Antibody mutations against an MqsA family antitoxin

The target is a type II toxin-antitoxin system MqsA family antitoxin from the Telluria group: MDGKQKPPSSSDSTTSPSSSSPSTLFDARCAYCGEAGLEVRRVTRHFGRNEHLLLIENIPLYHCPHCAADYFSAQTMHEIERIKSQRLTLAVPRSVPIAEFRS

The starting antibody Fv, numbered sequentially along each chain, is: VH: QVQLKESGPGLVQPSQTLSLTCTVSGFSLTDQGVNWVRQATGRGLEWMGGVIPLGKTKYNSALKSRLTITRDTSKSQVFLKMHSLQSEDTATYYCARRHIDDDAFVHGMDAWGQGTTVTVSS VL: DIQMTQSPASLSASLGETVTIECRASEDTNGFLAWYQQKPGKSPQLLIYNADFLYTGVPSRFSGSGSGTQYSLKINSLQSEDVASYFCQHYFMVPLTFGGGTKLELK

Modelled complex:
């Protein structure tokens, strides 16, 4: 008697933006030291300077607790570059107070 | 102005120990990793091993039993020692930087030395 | 360990042609894939990282594509300075293995 049920389809190759991609990479080893156990941290990074400054929030950063390396996945690097290239449509302008340090 | 330069003997005898030095400039060894890659004449590239910014080393398992990589961060130097040389160790030896940039983007090996040719002959 | 298989091992093409070099990994590299150019007598130079990111100073006629275990390097409008050997490499985990190389010559 056939008894095996086919599991639900794994056709979920979604293009959705999300932090869910980092969880599928936790079984992968650190690109630097080779040890398992990569952690995901959510960070804000700035790109460019002055009037071309762009902040990108909630970026998933990989942190290796064994060698302290901090790096972005290849997918995250692509998304960062996509946001940078499409900043006029993907970024929300905000006023930012700027202060100059005086010594 | 990132630069790497390999130095060491060009001719060694079988069973001897190879000692090579990679001198780097334009970056700190505490910030970026350095790897050794070799290439026999007319053949492919073989990753030998490397040292990461925190000082840990990793080795190609095929070479691990006879290969030691060390560094002196104050002199901006990375060292390779390989024991029990054989004729198949004749190759050009490169050191190369493996770079994580200021944006945390991981590159391949984005800077290479010019290479040093080592011949193992009797 | 991830083995890299590169094809073809050699190819000849005329100036102005488009060429494609293939690279297959034995396991998913998660996009951590680089391409190097090595001109005769010179050390390798990085062309492409992260599968399709063009390294600084590399002409736009070079492009990379692929994901998972299948990757390609394309050279549009071949020029005489493109005569070289080309290598793919994963850097997803140690050991960092290279493809066997492709020697490109002009007809």
């Amino acid at each position: 008697m056939d008894g095996k049920q086919k599991p639900p389809s794994s056709s979920d190759s979604t293009t959705s933006p999300s932090s869910s991609s980092p969880s599928t990479l936790f079984d992968a080893r650190c690109a630097y030291c080779g040890e398992a156990g990569l952690e995901v941290r959510r960070v804000t990074r700035h790109f460019g300077r002055n009037e071309h400054l762009l902040l990108i929030e909630n970026i998933p950063l990989y942190h290796c607790p064994h060698c302290a390396a901090d790096y972005f996945s290849a997918q995250t690097m692509h998304e960062i570059e996509r946001i940078k290239s499409q900043r006029l449509t993907l970024a929300v302008p905000r006023s930012v107070p700027i202060a100059e340090f005086r010594s | 102005q990132v630069q790497l330069k390999e130095s060491g003997p060009g001719l060694v005898q079988p069973s001897q120990t190879l000692s090579l030095t990679c001198t780097v400039s334009g970056f700190s060894l505490t910030d970026q990793g350095v790897n050794w890659v070799r290439q026999a004449t007319g053949r492919g590239l073989e990753w030998m091993g490397g040292v990461i910014p925190l000082g840990k080393t990793k080795y190609n398992s095929a070479l691990k039993s006879r290969l030691t990589i060390t560094r002196d961060t104050s002199k901006s130097q990375v060292f390779l020692k390989m024991h029990s040389l054989q004729s198949e160790d004749t190759a050009t030896y490169y050191c190369a930087r493996r770079h994580i940039d200021d944006d945390a983007f991981v590159h391949g090996m984005d800077a290479w030395g010019q290479g040093t040719t080592v011949t193992v002959s009797s | 360990d991830i083995q890299m298989t590169q094809s073809p091992a050699s190819l000849s093409a005329s100036l102005g042609e488009t060429v494609t070099i293939e690279c297959r990994a034995s396991e998913d590299t998660n996009g951590f894939l680089a391409w190097y150019q090595q001109k005769p007598g010179k050390s390798p130079q990085l062309l492409i990282y992260n599968a399709d990111f063009l390294y600084t100073g590399v002409p736009s006629r070079f492009s990379g594509s692929g994901s998972g275990t299948q990757y390609s390097l394309k050279i549009n409008s071949l020029q005489s300075e493109d005569v070289a050997s080309y290598f793919c490499q994963h850097y997803f985990m140690v050991p960092l293995t290279f493809g066997g190389g492709t020697k490109l010559e002009l007809k």

Nothing here is measured; every structure and every effect on binding is a computed prediction.

Does a design with VH L54R and VL N50S outperform the starting antibody? No, they are predicted to perform alike, so the start remains the working design. In CDR-H2, Arg54 only grazes target Cys67, where leucine packs. In CDR-L2, Ser50 keeps target Met77 but loses asparagine's Ala74 contact and His78 hydrogen bond, suggesting that neither is essential.

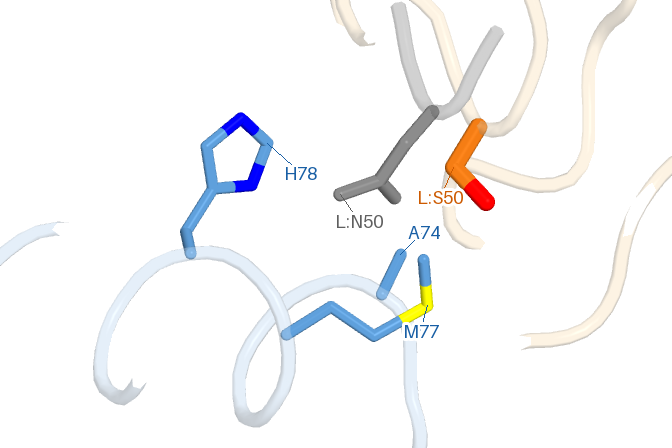
VL N50S beside target Ala74, Met77 and His78, with the old side chain gray, the new one orange and the target blue. Each close-up shows one of several predicted models, with close polar atoms joined by dashes; the text goes by what most predictions agree on, which may be fewer bonds.

Is the effect of VH R98L with VL N30Y on affinity positive, negative or null? Strongly negative, by prediction, and both are dropped. Arg98 in CDR-H3 hydrogen-bonds to the backbone of target Ala31 and lies against Tyr32, while VL Asn30 only brushes target Ala74. The new design has no reliable pose, so the cause is unclear.

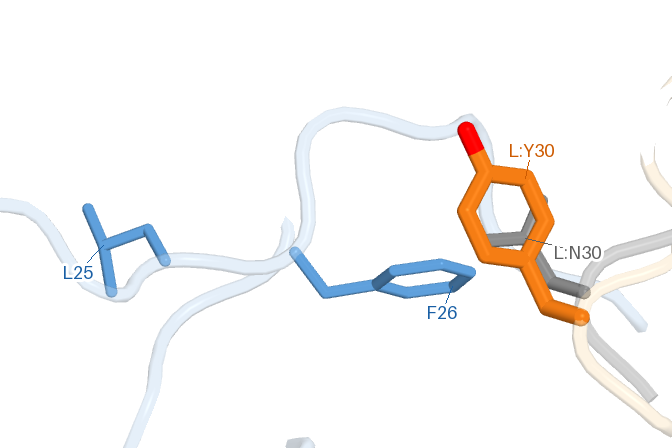
VL N30Y with target Leu25 and Phe26.

What do VL F32K and VL D52T do to complex formation? It is predicted to be heavily disfavoured, and neither is kept. Phe32 in CDR-L1 covers target Tyr71, Ser73 and Ala74, and VL Asp52 hydrogen-bonds to target His78. No convincing pose emerges, but replacing a ring with a charge and removing a carboxylate could each be costly.

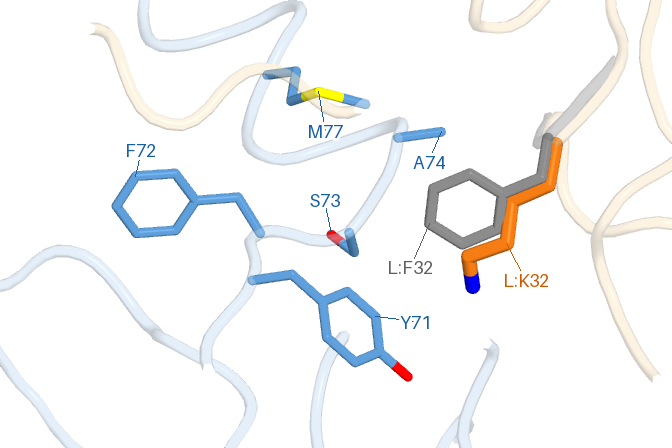
VL F32K near target Tyr71, Ser73 and Ala74.

Is a design with VH L54N and VL F32L a stronger or weaker binder than the working design? Weaker, as modelled, so it is set aside. VH Asn54 holds target Cys67 and adds a hydrogen bond to the His66 backbone. VL Leu32 trades phenylalanine's three target partners for Ala31, making the missing ring the likelier cause.

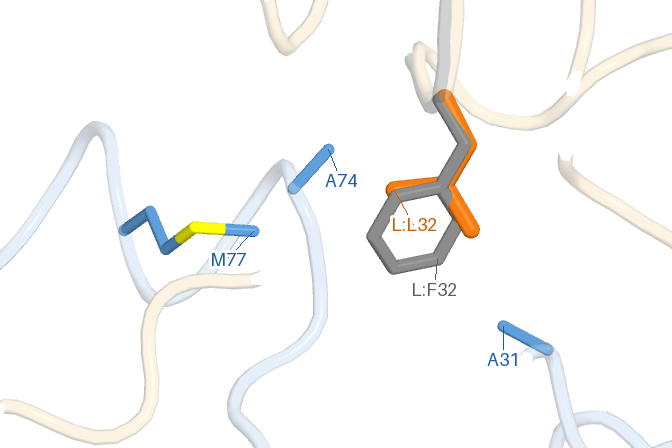
VL F32L with target Ala31, Ala74 and Met77.

Do VH V106L and VL N50R improve binding? No, a regression is predicted, and the working design stands. VH Leu106 reaches beyond target Tyr71 to Ala31 and Tyr32, while VL Arg50 loses the hydrogen bond to target His78. VH Phe105 also slips off target Ile80, and VL Phe32 off Ser73, so the larger side chains may unsettle their neighbours.

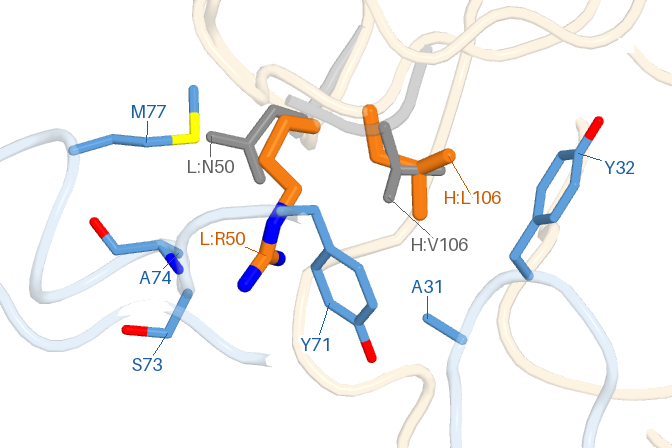
VL N50R and VH V106L among target Ala31, Tyr32, Tyr71, Ala74 and Met77.

Is a design with VL N50Q and VL D52G better, worse or a tie? Far worse in the prediction, with no dependable pose, and it is discarded. Both original residues hydrogen-bond to His78 on the target helix. Glutamine is longer than asparagine and glycine has no side chain, so the pair may dismantle this polar attachment.

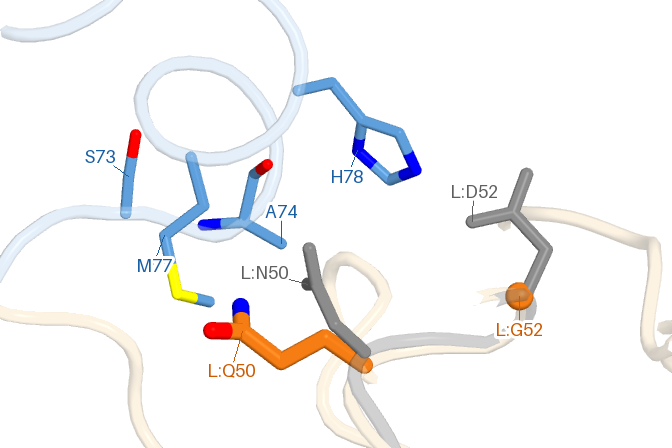
VL N50Q and D52G beside target Ala74, Met77 and His78.

Does a design with VH R98F and VL F53L outperform the working design? No, predicted binding is about equal, and neither is adopted. VH Phe98 loses the bond to target Ala31 but keeps both packing and a backbone hydrogen bond with Tyr32, whose ring may suit another aromatic. VL Leu53 meets target Lys4 in place of Met77, His78 and Glu81.

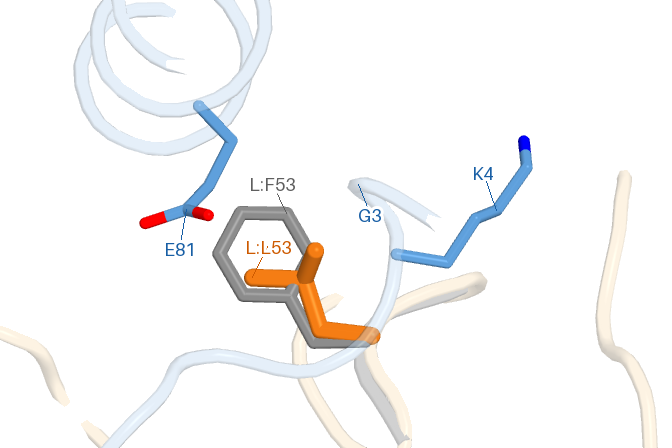
VL F53L with target Gly3, Lys4 and Glu81.

Is the effect of VH F105L with VL N50D positive, negative or null? The computed effect on affinity is sharply negative, so both are rejected. Phe105 in CDR-H3 nestles among target Phe72, Met77, Ile80 and Glu81. Leucine may underfill that space, and VL Asp50 adds a charge close to VL Asp52, but without a trustworthy pose these are guesses.

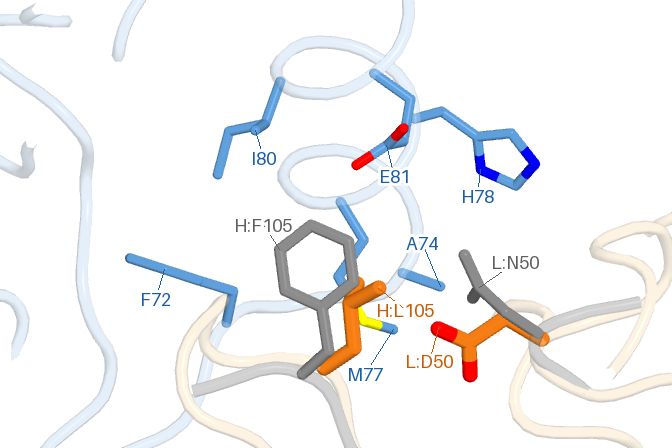
VH F105L and VL N50D near target Phe72, Met77, His78, Ile80 and Glu81.

How does complex formation respond to VH Q32H and VH R98Q? It is predicted to be strongly disfavoured, and the working design stays. Gln32 in CDR-H1 skims target Tyr32, which VH Arg98 contacts closely. Glutamine at 98 may cover that ring less well than arginine or phenylalanine, though no settled pose is available to show it.

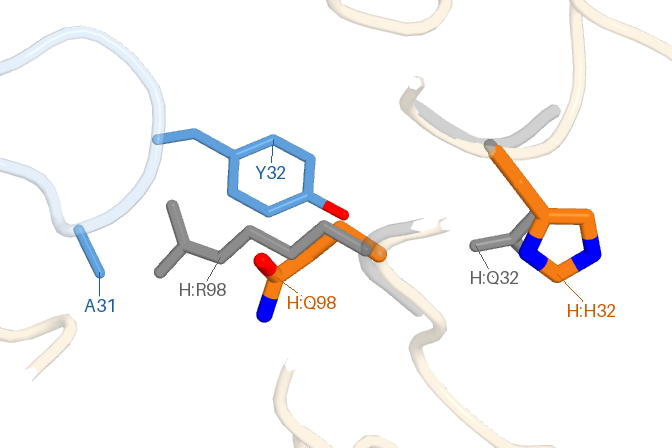
VH R98Q and Q32H beside target Ala31 and Tyr32.

Do VH D103L and VL G31Y make a stronger or weaker binder? A much weaker one is predicted, so neither stays. VH Asp103 lies at the fringe of target Phe47 and Phe72, and VL Gly31 just reaches target Ala74. These light contacts do not explain the loss of a credible pose; perhaps tyrosine cannot fit where glycine does.

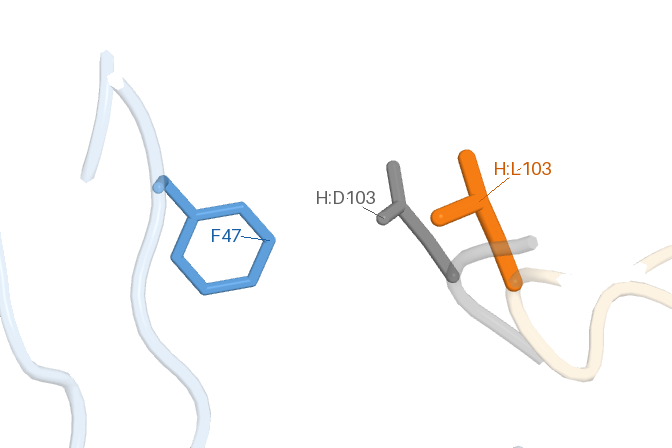
VH D103L near target Phe47.

Do VH K56I and VH F105Y represent an improvement in binding? Yes, a predicted improvement, and this becomes the working design. Ile56 in CDR-H2 packs against target Cys67, replacing lysine's hydrogen bond to the His66 backbone. VH Tyr105 keeps all of phenylalanine's partners and hydrogen-bonds to target Glu81. A hydroxyl plausibly suits this greasy patch with an acidic edge, though either mutation could supply the gain.

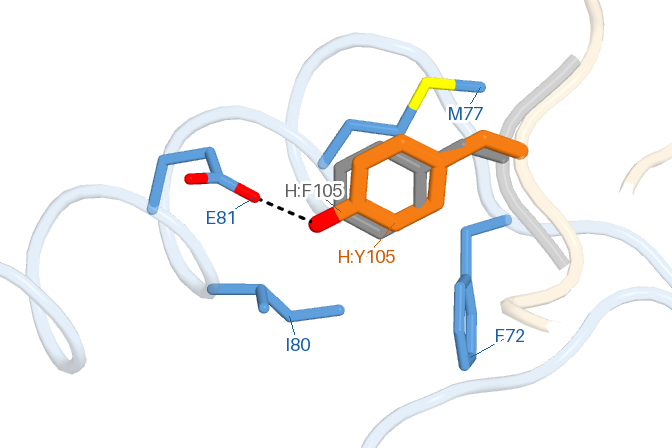
VH F105Y among target Phe72, Met77, Ile80 and Glu81.

Are VL Y91H and VL F92H together better, worse or a tie? A predicted tie, leaving the working design unchanged. Before and after, these CDR-L3 positions only graze the target, 91 at Ala31 and 92 from Arg29 to Ala31. Such marginal contact probably leaves little to gain or lose.

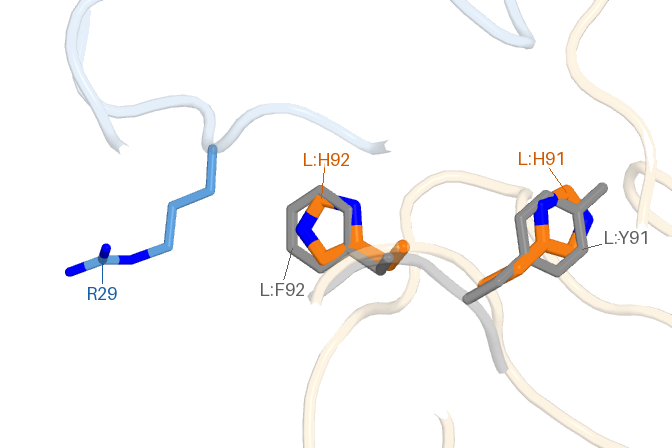
VL F92H and Y91H near target Arg29.

Does a design with VH L54S and VL Y91N outperform the working design? No, the two are expected to bind alike, and the mutations are not retained. VH Ser54 still rests on target Cys67, and VL Asn91 skims target Ala31 as tyrosine does. Neither position appears to need a large side chain.

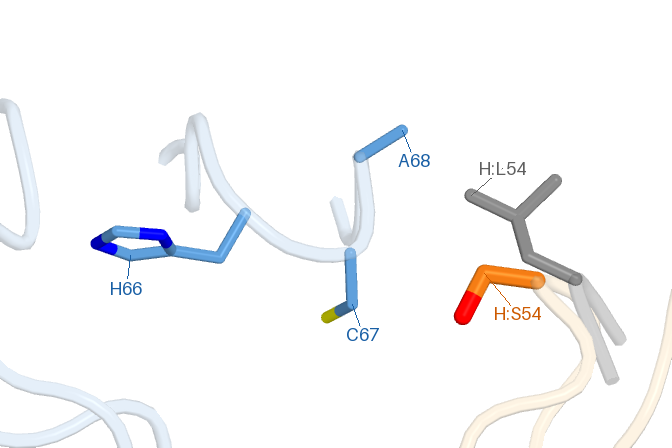
VH L54S beside target His66, Cys67 and Ala68.

Is the effect of VH R98M with VL D52A on affinity positive, negative or null? Negative, as computed, and both are dropped. VH Met98 still lies against target Tyr32 but loses the hydrogen bonds to Ala31 and Tyr32. VL Ala52 gives up target His78 for a backbone bond with Lys4. Either loss of polar anchoring could be responsible.

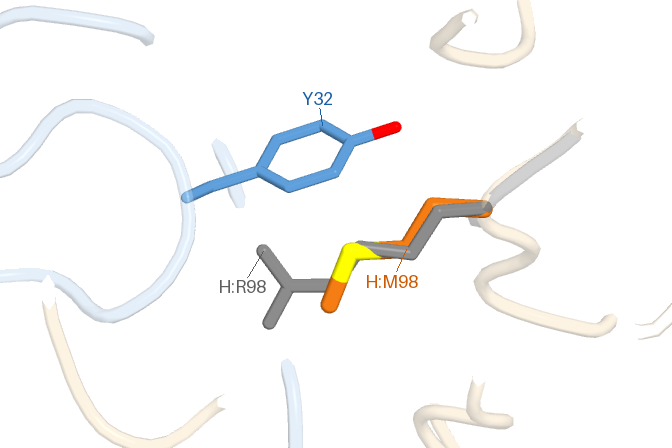
VH R98M against target Tyr32.

What happens to complex formation with VH G33R and VL N30K? It is predicted to be disfavoured, so the working design holds. VH Arg33 packs on target Tyr32, but glycine's backbone hydrogen bond to it disappears, as do the VH Ile52 and Pro53 contacts and the Arg98 backbone bond. VL Lys30, like asparagine, hardly meets target Ala74. Arginine probably crowds the space around the target's Tyr32.

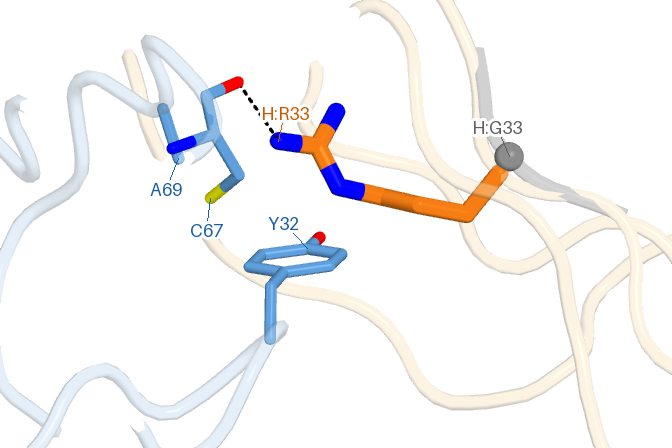
VH G33R with target Tyr32, Cys67 and Ala69.

Is a design with VH I100R and VL F32L a stronger or weaker binder? Weaker, by prediction, and it is not kept. VH Arg100 keeps target Tyr71 and bonds to the Asp70 backbone, but leaves Tyr32, which also loses its backbone bonds with VH Gly33 and Arg98. VL Leu32 makes only glancing contact where phenylalanine packs on target Ala31, Tyr71 and Ser73. Both changes seem to loosen the fit around the two target tyrosines.

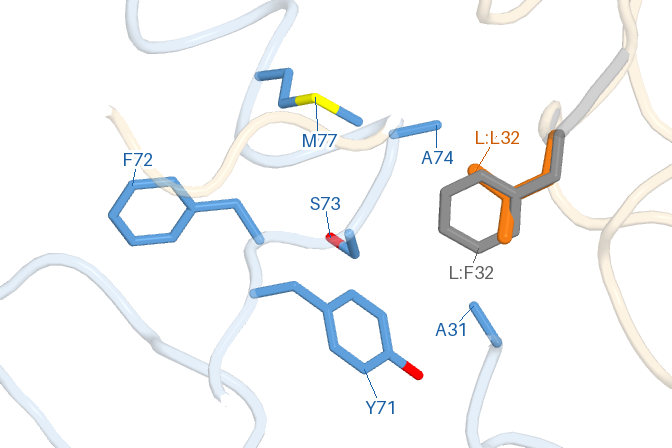
VL F32L near target Ala31, Tyr71 and Ser73.

Do VH R98K and VH Y105F improve binding? No, the prediction is a regression, and both are rejected. VH Lys98 reproduces arginine's contacts with target Ala31 and Tyr32, while VH Phe105 keeps its packing but loses the hydrogen bond to target Glu81. This points to the tyrosine hydroxyl as useful, although lysine could contribute to the decline.

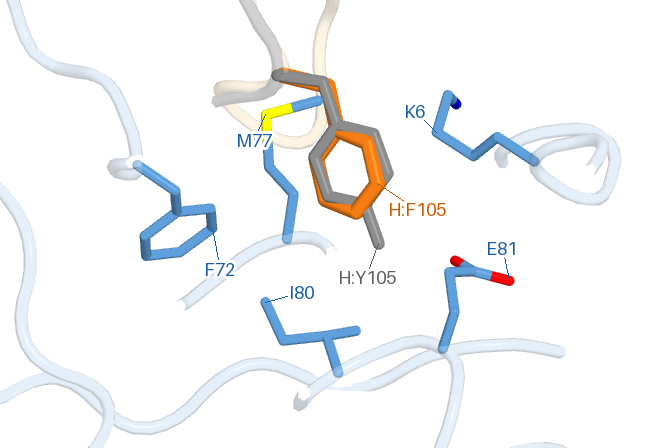
VH Y105F with target Lys6, Phe72, Met77, Ile80 and Glu81.

Is a design with VH D102S and VL M93Y better, worse or a tie? Better, as predicted, and both are carried forward. VH Asp102 only brushes target Arg45, and serine makes no lasting contact. VL Tyr93 packs against target Arg29, whereas methionine has no steady partner. An aromatic ring pairs well with arginine, which may explain the gain, but the mutations are not tested separately.

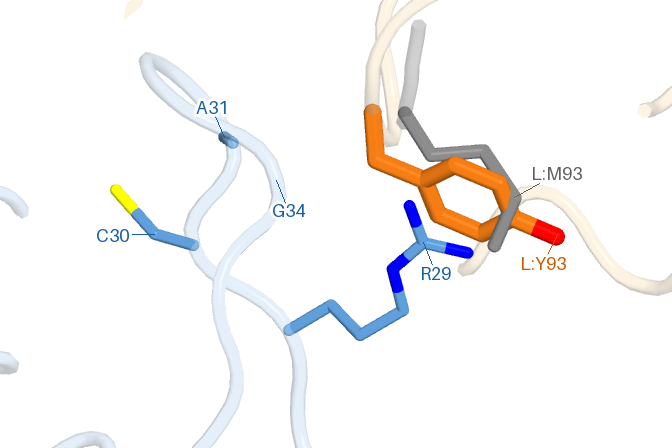
VL M93Y beside target Arg29, Cys30, Ala31 and Gly34.

This is the best design overall, carrying VH K56I, D102S and F105Y and VL M93Y. It is predicted to bind far better than the start, with moderate confidence in the modelled interface.

Its sequence is: VH: QVQLKESGPGLVQPSQTLSLTCTVSGFSLTDQGVNWVRQATGRGLEWMGGVIPLGITKYNSALKSRLTITRDTSKSQVFLKMHSLQSEDTATYYCARRHIDSDAYVHGMDAWGQGTTVTVSS VL: DIQMTQSPASLSASLGETVTIECRASEDTNGFLAWYQQKPGKSPQLLIYNADFLYTGVPSRFSGSGSGTQYSLKINSLQSEDVASYFCQHYFYVPLTFGGGTKLELK

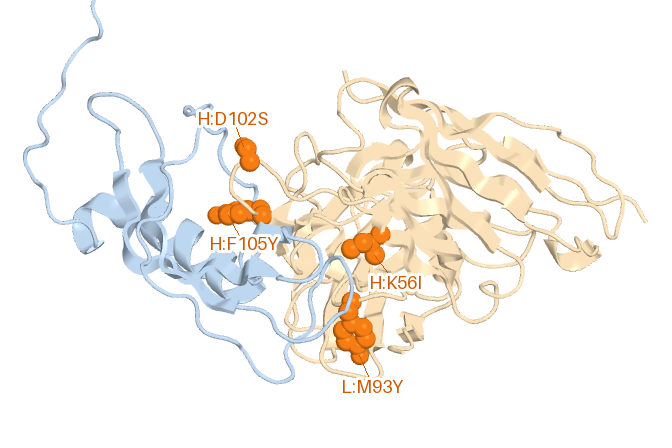
The final complex, with the target pale blue, the binder pale orange and side chains that differ from the start as orange spheres.

The predictions favour a snug fit around target Tyr32: glycine at VH 33, packing from VH Ile52, Pro53 and Ile100, and arginine at VH 98, where phenylalanine is also tolerated. Nearby, VH Ile56 lies on target Cys67, VH Lys58 forms a salt bridge with target Glu35, and VL Tyr93 covers target Arg29.

Along the target's stretch from Tyr71 to Glu81, they favour aromatic rings at VL 32 and VH 105, with a hydroxyl on the latter for Glu81, and aspartate at VL 52 for His78. In the final model, VH Asp101 and Asp103 also form salt bridges with target Lys6. VH 54 and VL 91 and 92 appear more forgiving.

Because mutations come in pairs, individual blame is uncertain. Still, the predictions argue against replacing the VL 32 or VH 105 ring with a nonaromatic side chain, removing VL Asp52, putting bulk at VH 33 or VL 31, or making VL 50 longer or charged.